# Recognizing an acidic surface on an acyl carrier protein

A surface crowded with carboxylates is comfortable in water, and a binder must compensate for the water it displaces. The acyl carrier protein from Nonomuraea posed this problem at a site where acidic side chains surrounded a small nonpolar patch. Every effect on binding described here, like every structure, was computed rather than measured.

Target sequence: MTEEFTLDQLNRIVGEDSDVLISPEQAGAAFADLGLDSLALVELAERLVDEYDVPAPEDVYRDLGTPDLVLDYVNRHLGKGRQAGDEEFACT

Starting binder, a helical miniprotein of 66 residues: NNSSSLSPESRAIIRFIIELFEEIAIRIIFLLRREGLASSKERRRIIKKFRRIKKELVRILREALQ

Backbone model:
């Protein structure tokens, strides 16, 4: 079962370890401005791997600086499976 | 509140120490991942502990430097 990853689901994850609740108007703001530090982002990335089977290279958290970027990243991988991680060497 | 009572120098020292702590913590997490020494669930528990330690470290440093 593959579902769209939504802001509500992101808030469920983030809200387990913080008092942060992200409104739709804040989805373009930097996580740092919302009160989430680099450790929280690394934890978020680990959680996304576990729950949504999304690839999370070690430095991906640096590229996912806003909620909108996280939503886009997860939804791109959910809709296409694990395509991005396999394409560069599985051409034959 | 407490941050407004600290000198600029004290605030800079705290920020430096906290940023260094975060870098070391994240490095430890990735080392555990690379070496297969901790599962994803275990790494998340350790991250939660690092976050709690960081908050306490901020509190301790602010008290010590005010």

## 1. R33H and S40H

Binder Arg33, in helix 1, hydrogen-bonded to the backbone of target Ala56, and Ser40, in helix 2, to target Glu46 and Asp50. Predicted binding by this variant trailed that of the starting design, which was retained. His33 made no lasting contact, and His40 simply rested against Asp50, suggesting that neither ring could reproduce the hydrogen bonds.

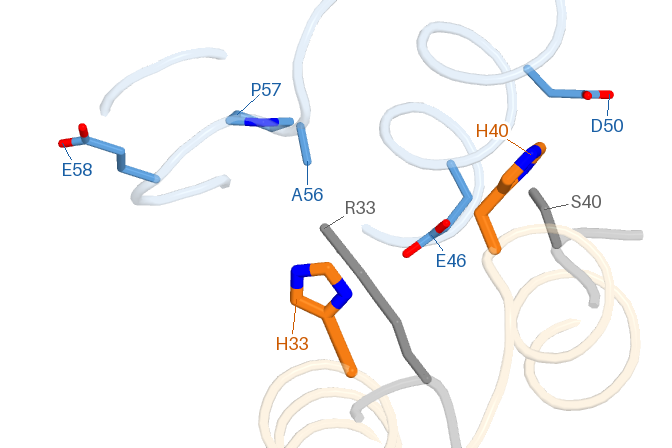
S40H and R33H near target Glu46, Asp50 and Ala56, with old side chains gray, new ones orange and target residues blue. The close-ups each come from a single predicted structure, whose polar contacts are dashed; the text counts only contacts that most of the models share.

## 2. F30Q, R34Y and K54L

Binder Phe30 lay against target Val42, Glu58 and Tyr61, while Arg34 and Lys54 formed salt bridges with target Glu58 and Asp37, respectively. All told, the variant was predicted to bind more weakly. Gln30 and Tyr34 held no persistent contact, and Leu54 only grazed target Leu39. The lost ion pairs probably contributed.

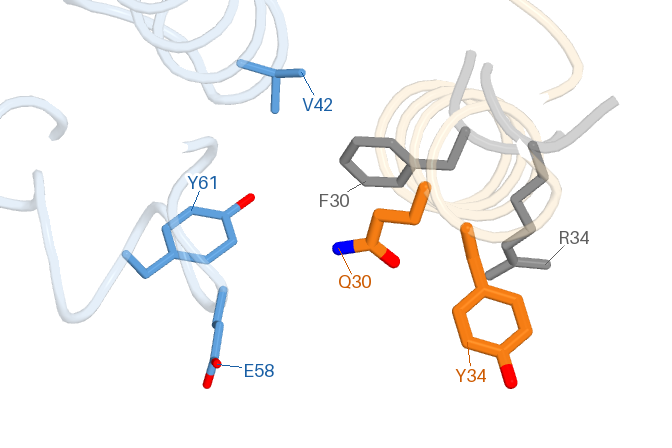
F30Q and R34Y beside target Val42, Glu58 and Tyr61.

## 3. R34N and R43E

Binder Arg34 paired with target Glu58, and Arg43 with target Glu46. According to the prediction, the variant bound far worse than the starting design. It could not be placed reliably on the target. Removing both cations while setting a carboxylate opposite Glu46 plausibly turned attraction into repulsion.

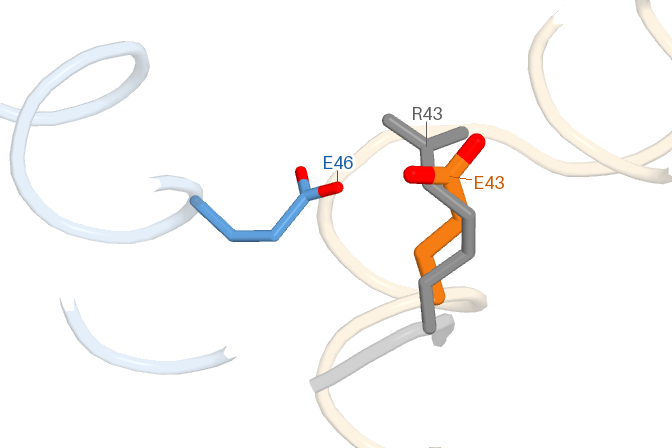
R43E beside target Glu46.

## 4. F30Y, K41Q and R43Q

Binder Phe30 touched target Val42, Glu58 and Tyr61, Lys41 brushed target Asp50, and Arg43 paired with target Glu46. Together, these changes greatly worsened modelled binding. No dependable bound structure emerged. The loss of positive charge was a likely cause, although no change was tested alone.

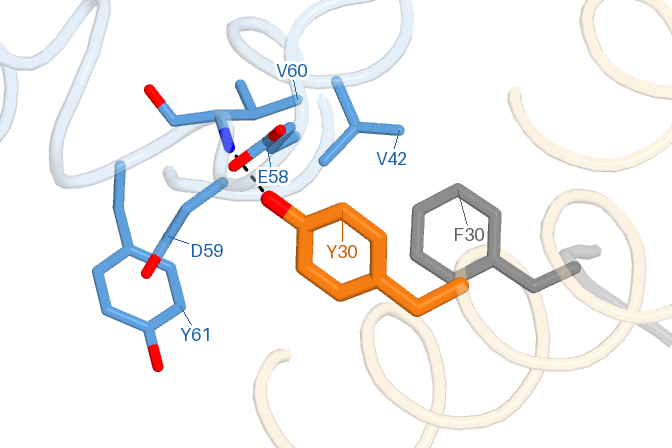
F30Y among target Val42, Glu58, Asp59 and Tyr61.

## 5. F30Y, R44I and I60A

Binder Arg44 paired with target Asp50 but also lay against target Glu46 and the like-charged Arg47. Binder Phe30 met target Val42, Glu58 and Tyr61, while Ile60 had no stable partner. Predicted binding surpassed that of the starting design, and this variant became the best design so far, with all three changes carried forward.

Ile44 fitted against target Glu46, Arg47 and Asp50, and binder Lys41 took up the salt bridge to Asp50. Neither Tyr30 nor Ala60 held a lasting contact. Relief of repulsion between the arginines may have helped, although binder Lys48 now approached Arg47 and the credit could not be apportioned.

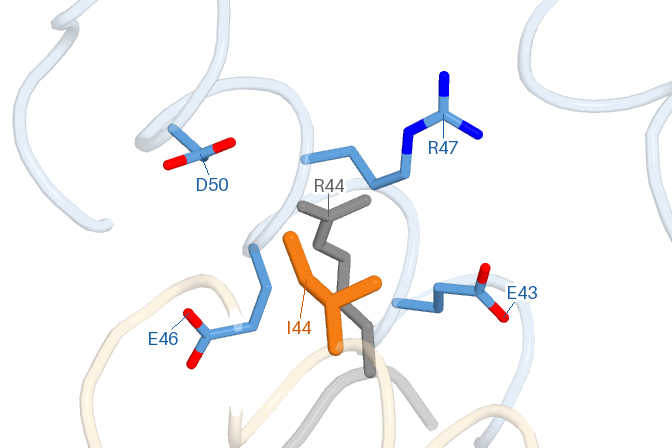
R44I beside target Glu46, Arg47 and Asp50.

## 6. S40K, F50L and K54M

Binder Ser40 rested on target Asp50. Phe50 and Lys54 covered target Leu39, with the lysine also bridging to target Asp37. Overall, the variant was expected to bind much more weakly than the best design so far. Lys40 touched target Val49 and Asp50 without forming an ion pair, Leu50 scarcely reached Leu39, and Met54 kept only the packing. The new charge apparently could not offset these losses.

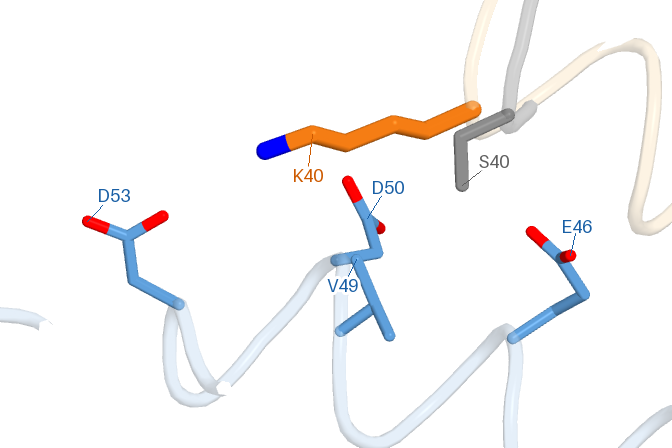
S40K near target Val49 and Asp50.

## 7. E22S, R33V and F50L

Binder Glu22 and Phe50 both touched target Leu39, the glutamate sitting near the like charge of target Asp37. Binder Arg33 now paired with target Glu46. In the prediction, the variant bound worse than the best design so far. Ser22, Val33 and Leu50 only skimmed target Ser38, Glu46 and Leu39, respectively. Any relief of repulsion was probably outweighed by the lost packing and salt bridge.

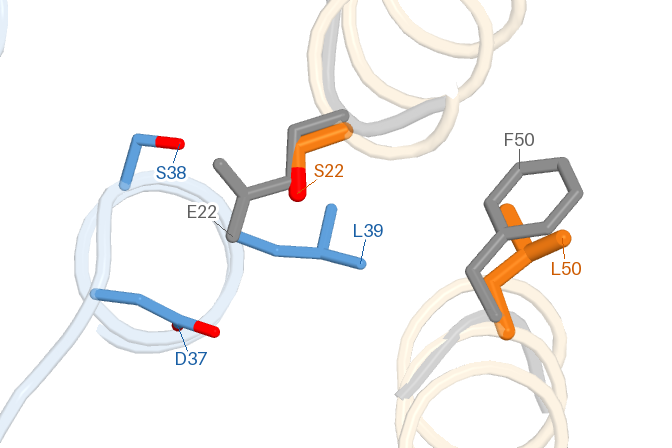
E22S and F50L beside target Asp37, Ser38 and Leu39.

## 8. R43Y, I47E and K48S

Binder Ile47 sat against target Val42, Glu43 and Glu46, flanked by salt bridges from Arg43 to target Glu46 and from Lys48 to target Asp17 and Glu43. This combination sharply reduced predicted binding. The bound arrangement was uncertain, but inserting an acid among acids while removing the neighboring cations would be expected to repel the target.

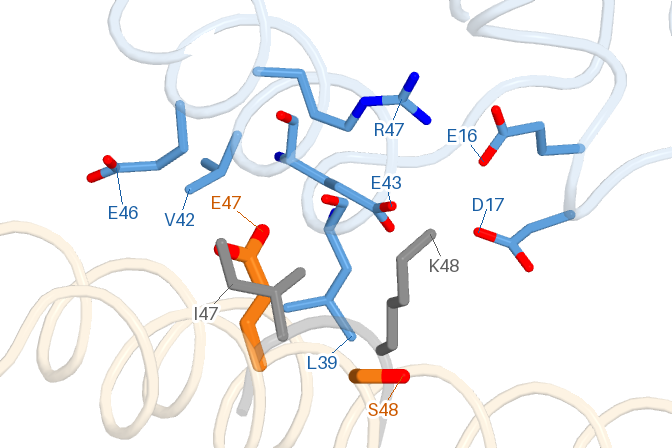
I47E and K48S, laid onto the earlier design's pose, near target Asp17, Val42, Glu43 and Glu46.

## 9. E22P, A25L and I44H

Binder Glu22 touched target Leu39, which Ala25 just reached, and Ile44 lay on target Glu46, Arg47 and Asp50. Computed binding fell far behind that of the best design so far. Pro22 and Leu25 both met Leu39, and His44 hydrogen-bonded to Asp50, but binder Lys41 and Lys48 lost their bridges to target Asp50 and Asp17. Proline, which lacks a backbone amide hydrogen, may also have strained helix 1.

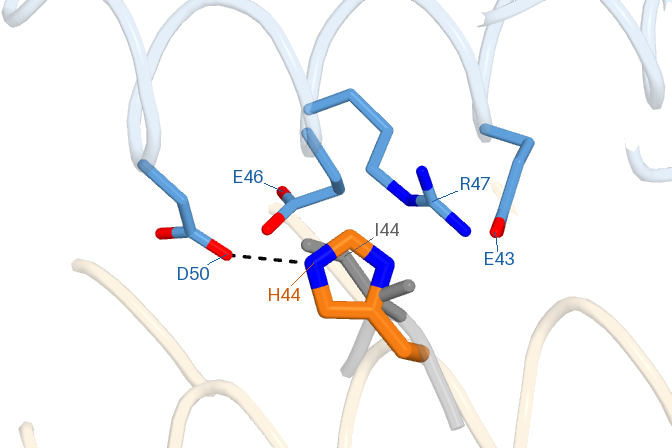
I44H beside target Glu46, Arg47 and Asp50.

## 10. S40P and R51P

Binder Ser40 touched target Asp50, while Arg51 paired with target Asp17 and Glu43 and lay across target Leu39 and Ala40. All told, the variant was modelled as binding far more weakly. Pro40 made only glancing contacts, and Pro51 none that persisted. Both the missing arginine and distortion of helix 2 were plausible causes.

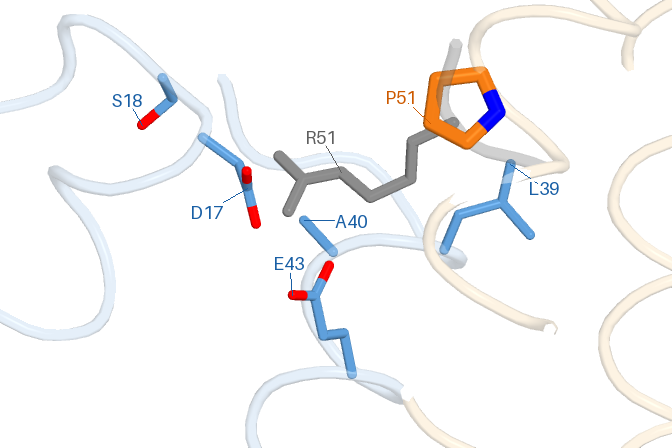
R51P near target Asp17, Leu39, Ala40 and Glu43.

## 11. K41H, K48H and R51N

Binder Lys41 paired with target Asp50, and Lys48 and Arg51 each with target Asp17 and Glu43. According to the prediction, the variant bound much worse than the best design so far. The histidines hydrogen-bonded to the lysines' former partners, while Asn51 grazed target Asp37 and Leu39. Largely neutral donors seemed poor substitutes for full charges.

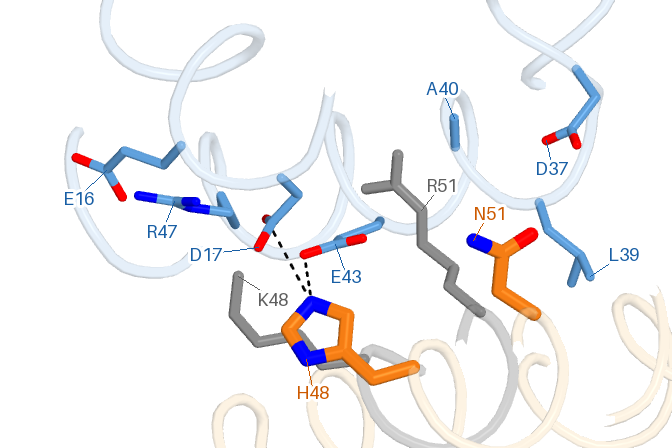
K48H and R51N near target Asp17, Asp37, Leu39 and Glu43.

## 12. R33K, I47R and K54R

Binder Arg33 and Lys54 bridged to target Glu46 and Asp37, respectively, and Ile47 lay against target Val42, Glu43 and Glu46. These changes severely impaired computed binding and left no trustworthy model of the complex. Since the other two preserved charge, suspicion fell on I47R, whose long, charged side chain may have fitted poorly against Val42.

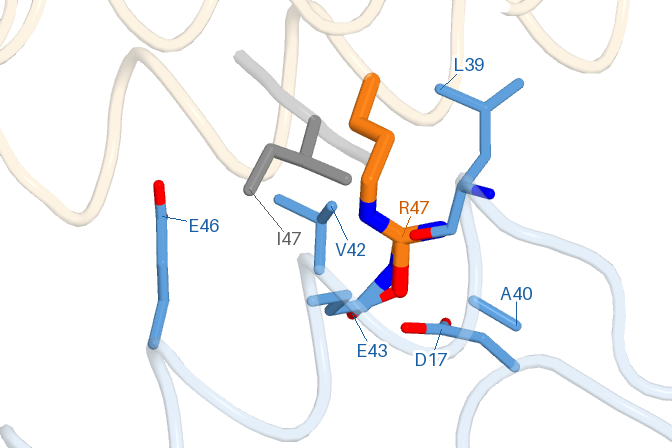
I47R among target Leu39, Val42, Glu43 and Glu46.

## 13. I26T and I44N

Binder Ile26 touched target Ser38 and Val42, and Ile44 touched target Glu46, Arg47 and Asp50. Predicted binding trailed that of the best design so far by a wide margin. Thr26 kept its neighbors and added target Leu39, but Asn44 engaged only Glu46, hydrogen-bonding to its backbone, and binder Lys41 lost its salt bridge. Smaller polar groups probably gained less from burial than isoleucine had.

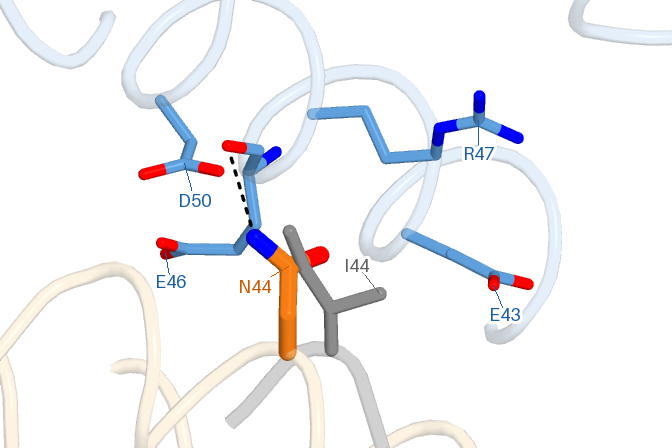
I44N beside target Glu46, Arg47 and Asp50.

## 14. I26E and R43E

Binder Ile26 rested on target Ser38 and Val42, while Arg43 paired with target Glu46. Overall, the variant was expected to bind far more weakly, and its position on the target remained unresolved. One new carboxylate would presumably have faced nonpolar surface, and the other a like charge.

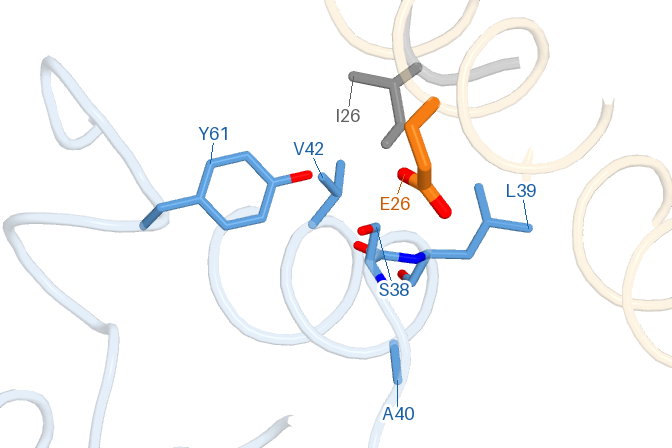
I26E, laid onto the earlier design's pose, near target Ser38, Val42 and Tyr61.

## 15. R15K, K48R and K54H

Binder Arg15 had no regular partner, Lys48 paired with target Asp17 and Glu43, and Lys54 with target Asp37. By the prediction, the variant bound worse than the best design so far. Arg48 added a bridge to target Glu16, but His54 offered Asp37 only a hydrogen bond, and binder Phe50 left target Leu39. These losses may have outweighed the added ion pair.

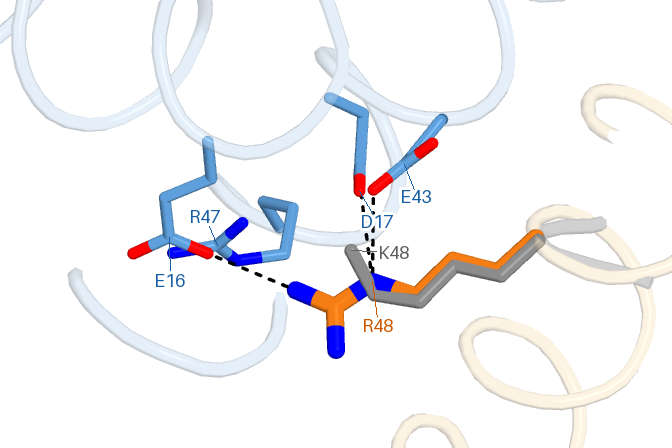
K48R near target Glu16, Asp17, Glu43 and Arg47.

## 16. L31A and K55R

Binder Leu31 had no regular partner, and Lys55 lightly touched target Asp17. This pair of changes improved predicted binding over the best design so far, and both were kept. Ala31 still lacked a partner and Arg55 still only brushed Asp17, so their own contacts did not explain the gain. Elsewhere, binder Glu23 paired with target Arg62, Ile26 reached target Tyr61 and Tyr30 met target Glu58, perhaps reflecting a small shift of helix 1.

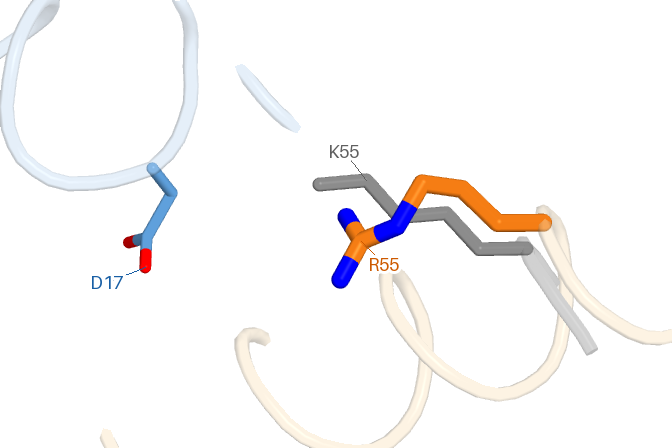
K55R beside target Asp17.

## The resulting design

The best design overall was variant 16, carrying F30Y, L31A, R44I, K55R and I60A. It was predicted to bind far better than the starting design, through a confidently modelled interface.

Final sequence: NNSSSLSPESRAIIRFIIELFEEIAIRIIYALRREGLASSKERIRIIKKFRRIKRELVRALREALQ

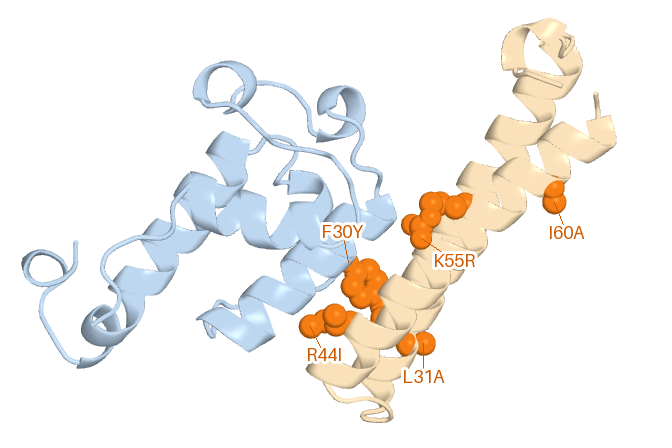
The whole final complex, with the target pale blue, the binder pale orange and side chains that differ from the start as orange spheres.

## What this target asked of a binder

The predictions favored a nonpolar center. Binder Ile26 and Ile47 covered target Val42, Phe50 covered target Leu39, and Ile44 offered an uncharged surface beside target Arg47. Binder Tyr30 lay against target Glu58 and Tyr61 and hydrogen-bonded to the backbone of target Asp59, though its own benefit was never isolated.

Around this center, they favored long, positively charged side chains: binder Arg33 and Arg43 for target Glu46, Arg34 for target Glu58, Lys41 for target Asp50, Lys48 and Arg51 for target Asp17 and Glu43, and Lys54 for target Asp37. An acid, binder Glu23, complemented target Arg62.

They disfavored variants that neutralized or reversed those cations, put polar or charged groups in place of the central isoleucines, shortened Phe50 to leucine, or introduced proline into the helices. Because the changes always came in groups, this overall pattern was better supported than the preference at any single position.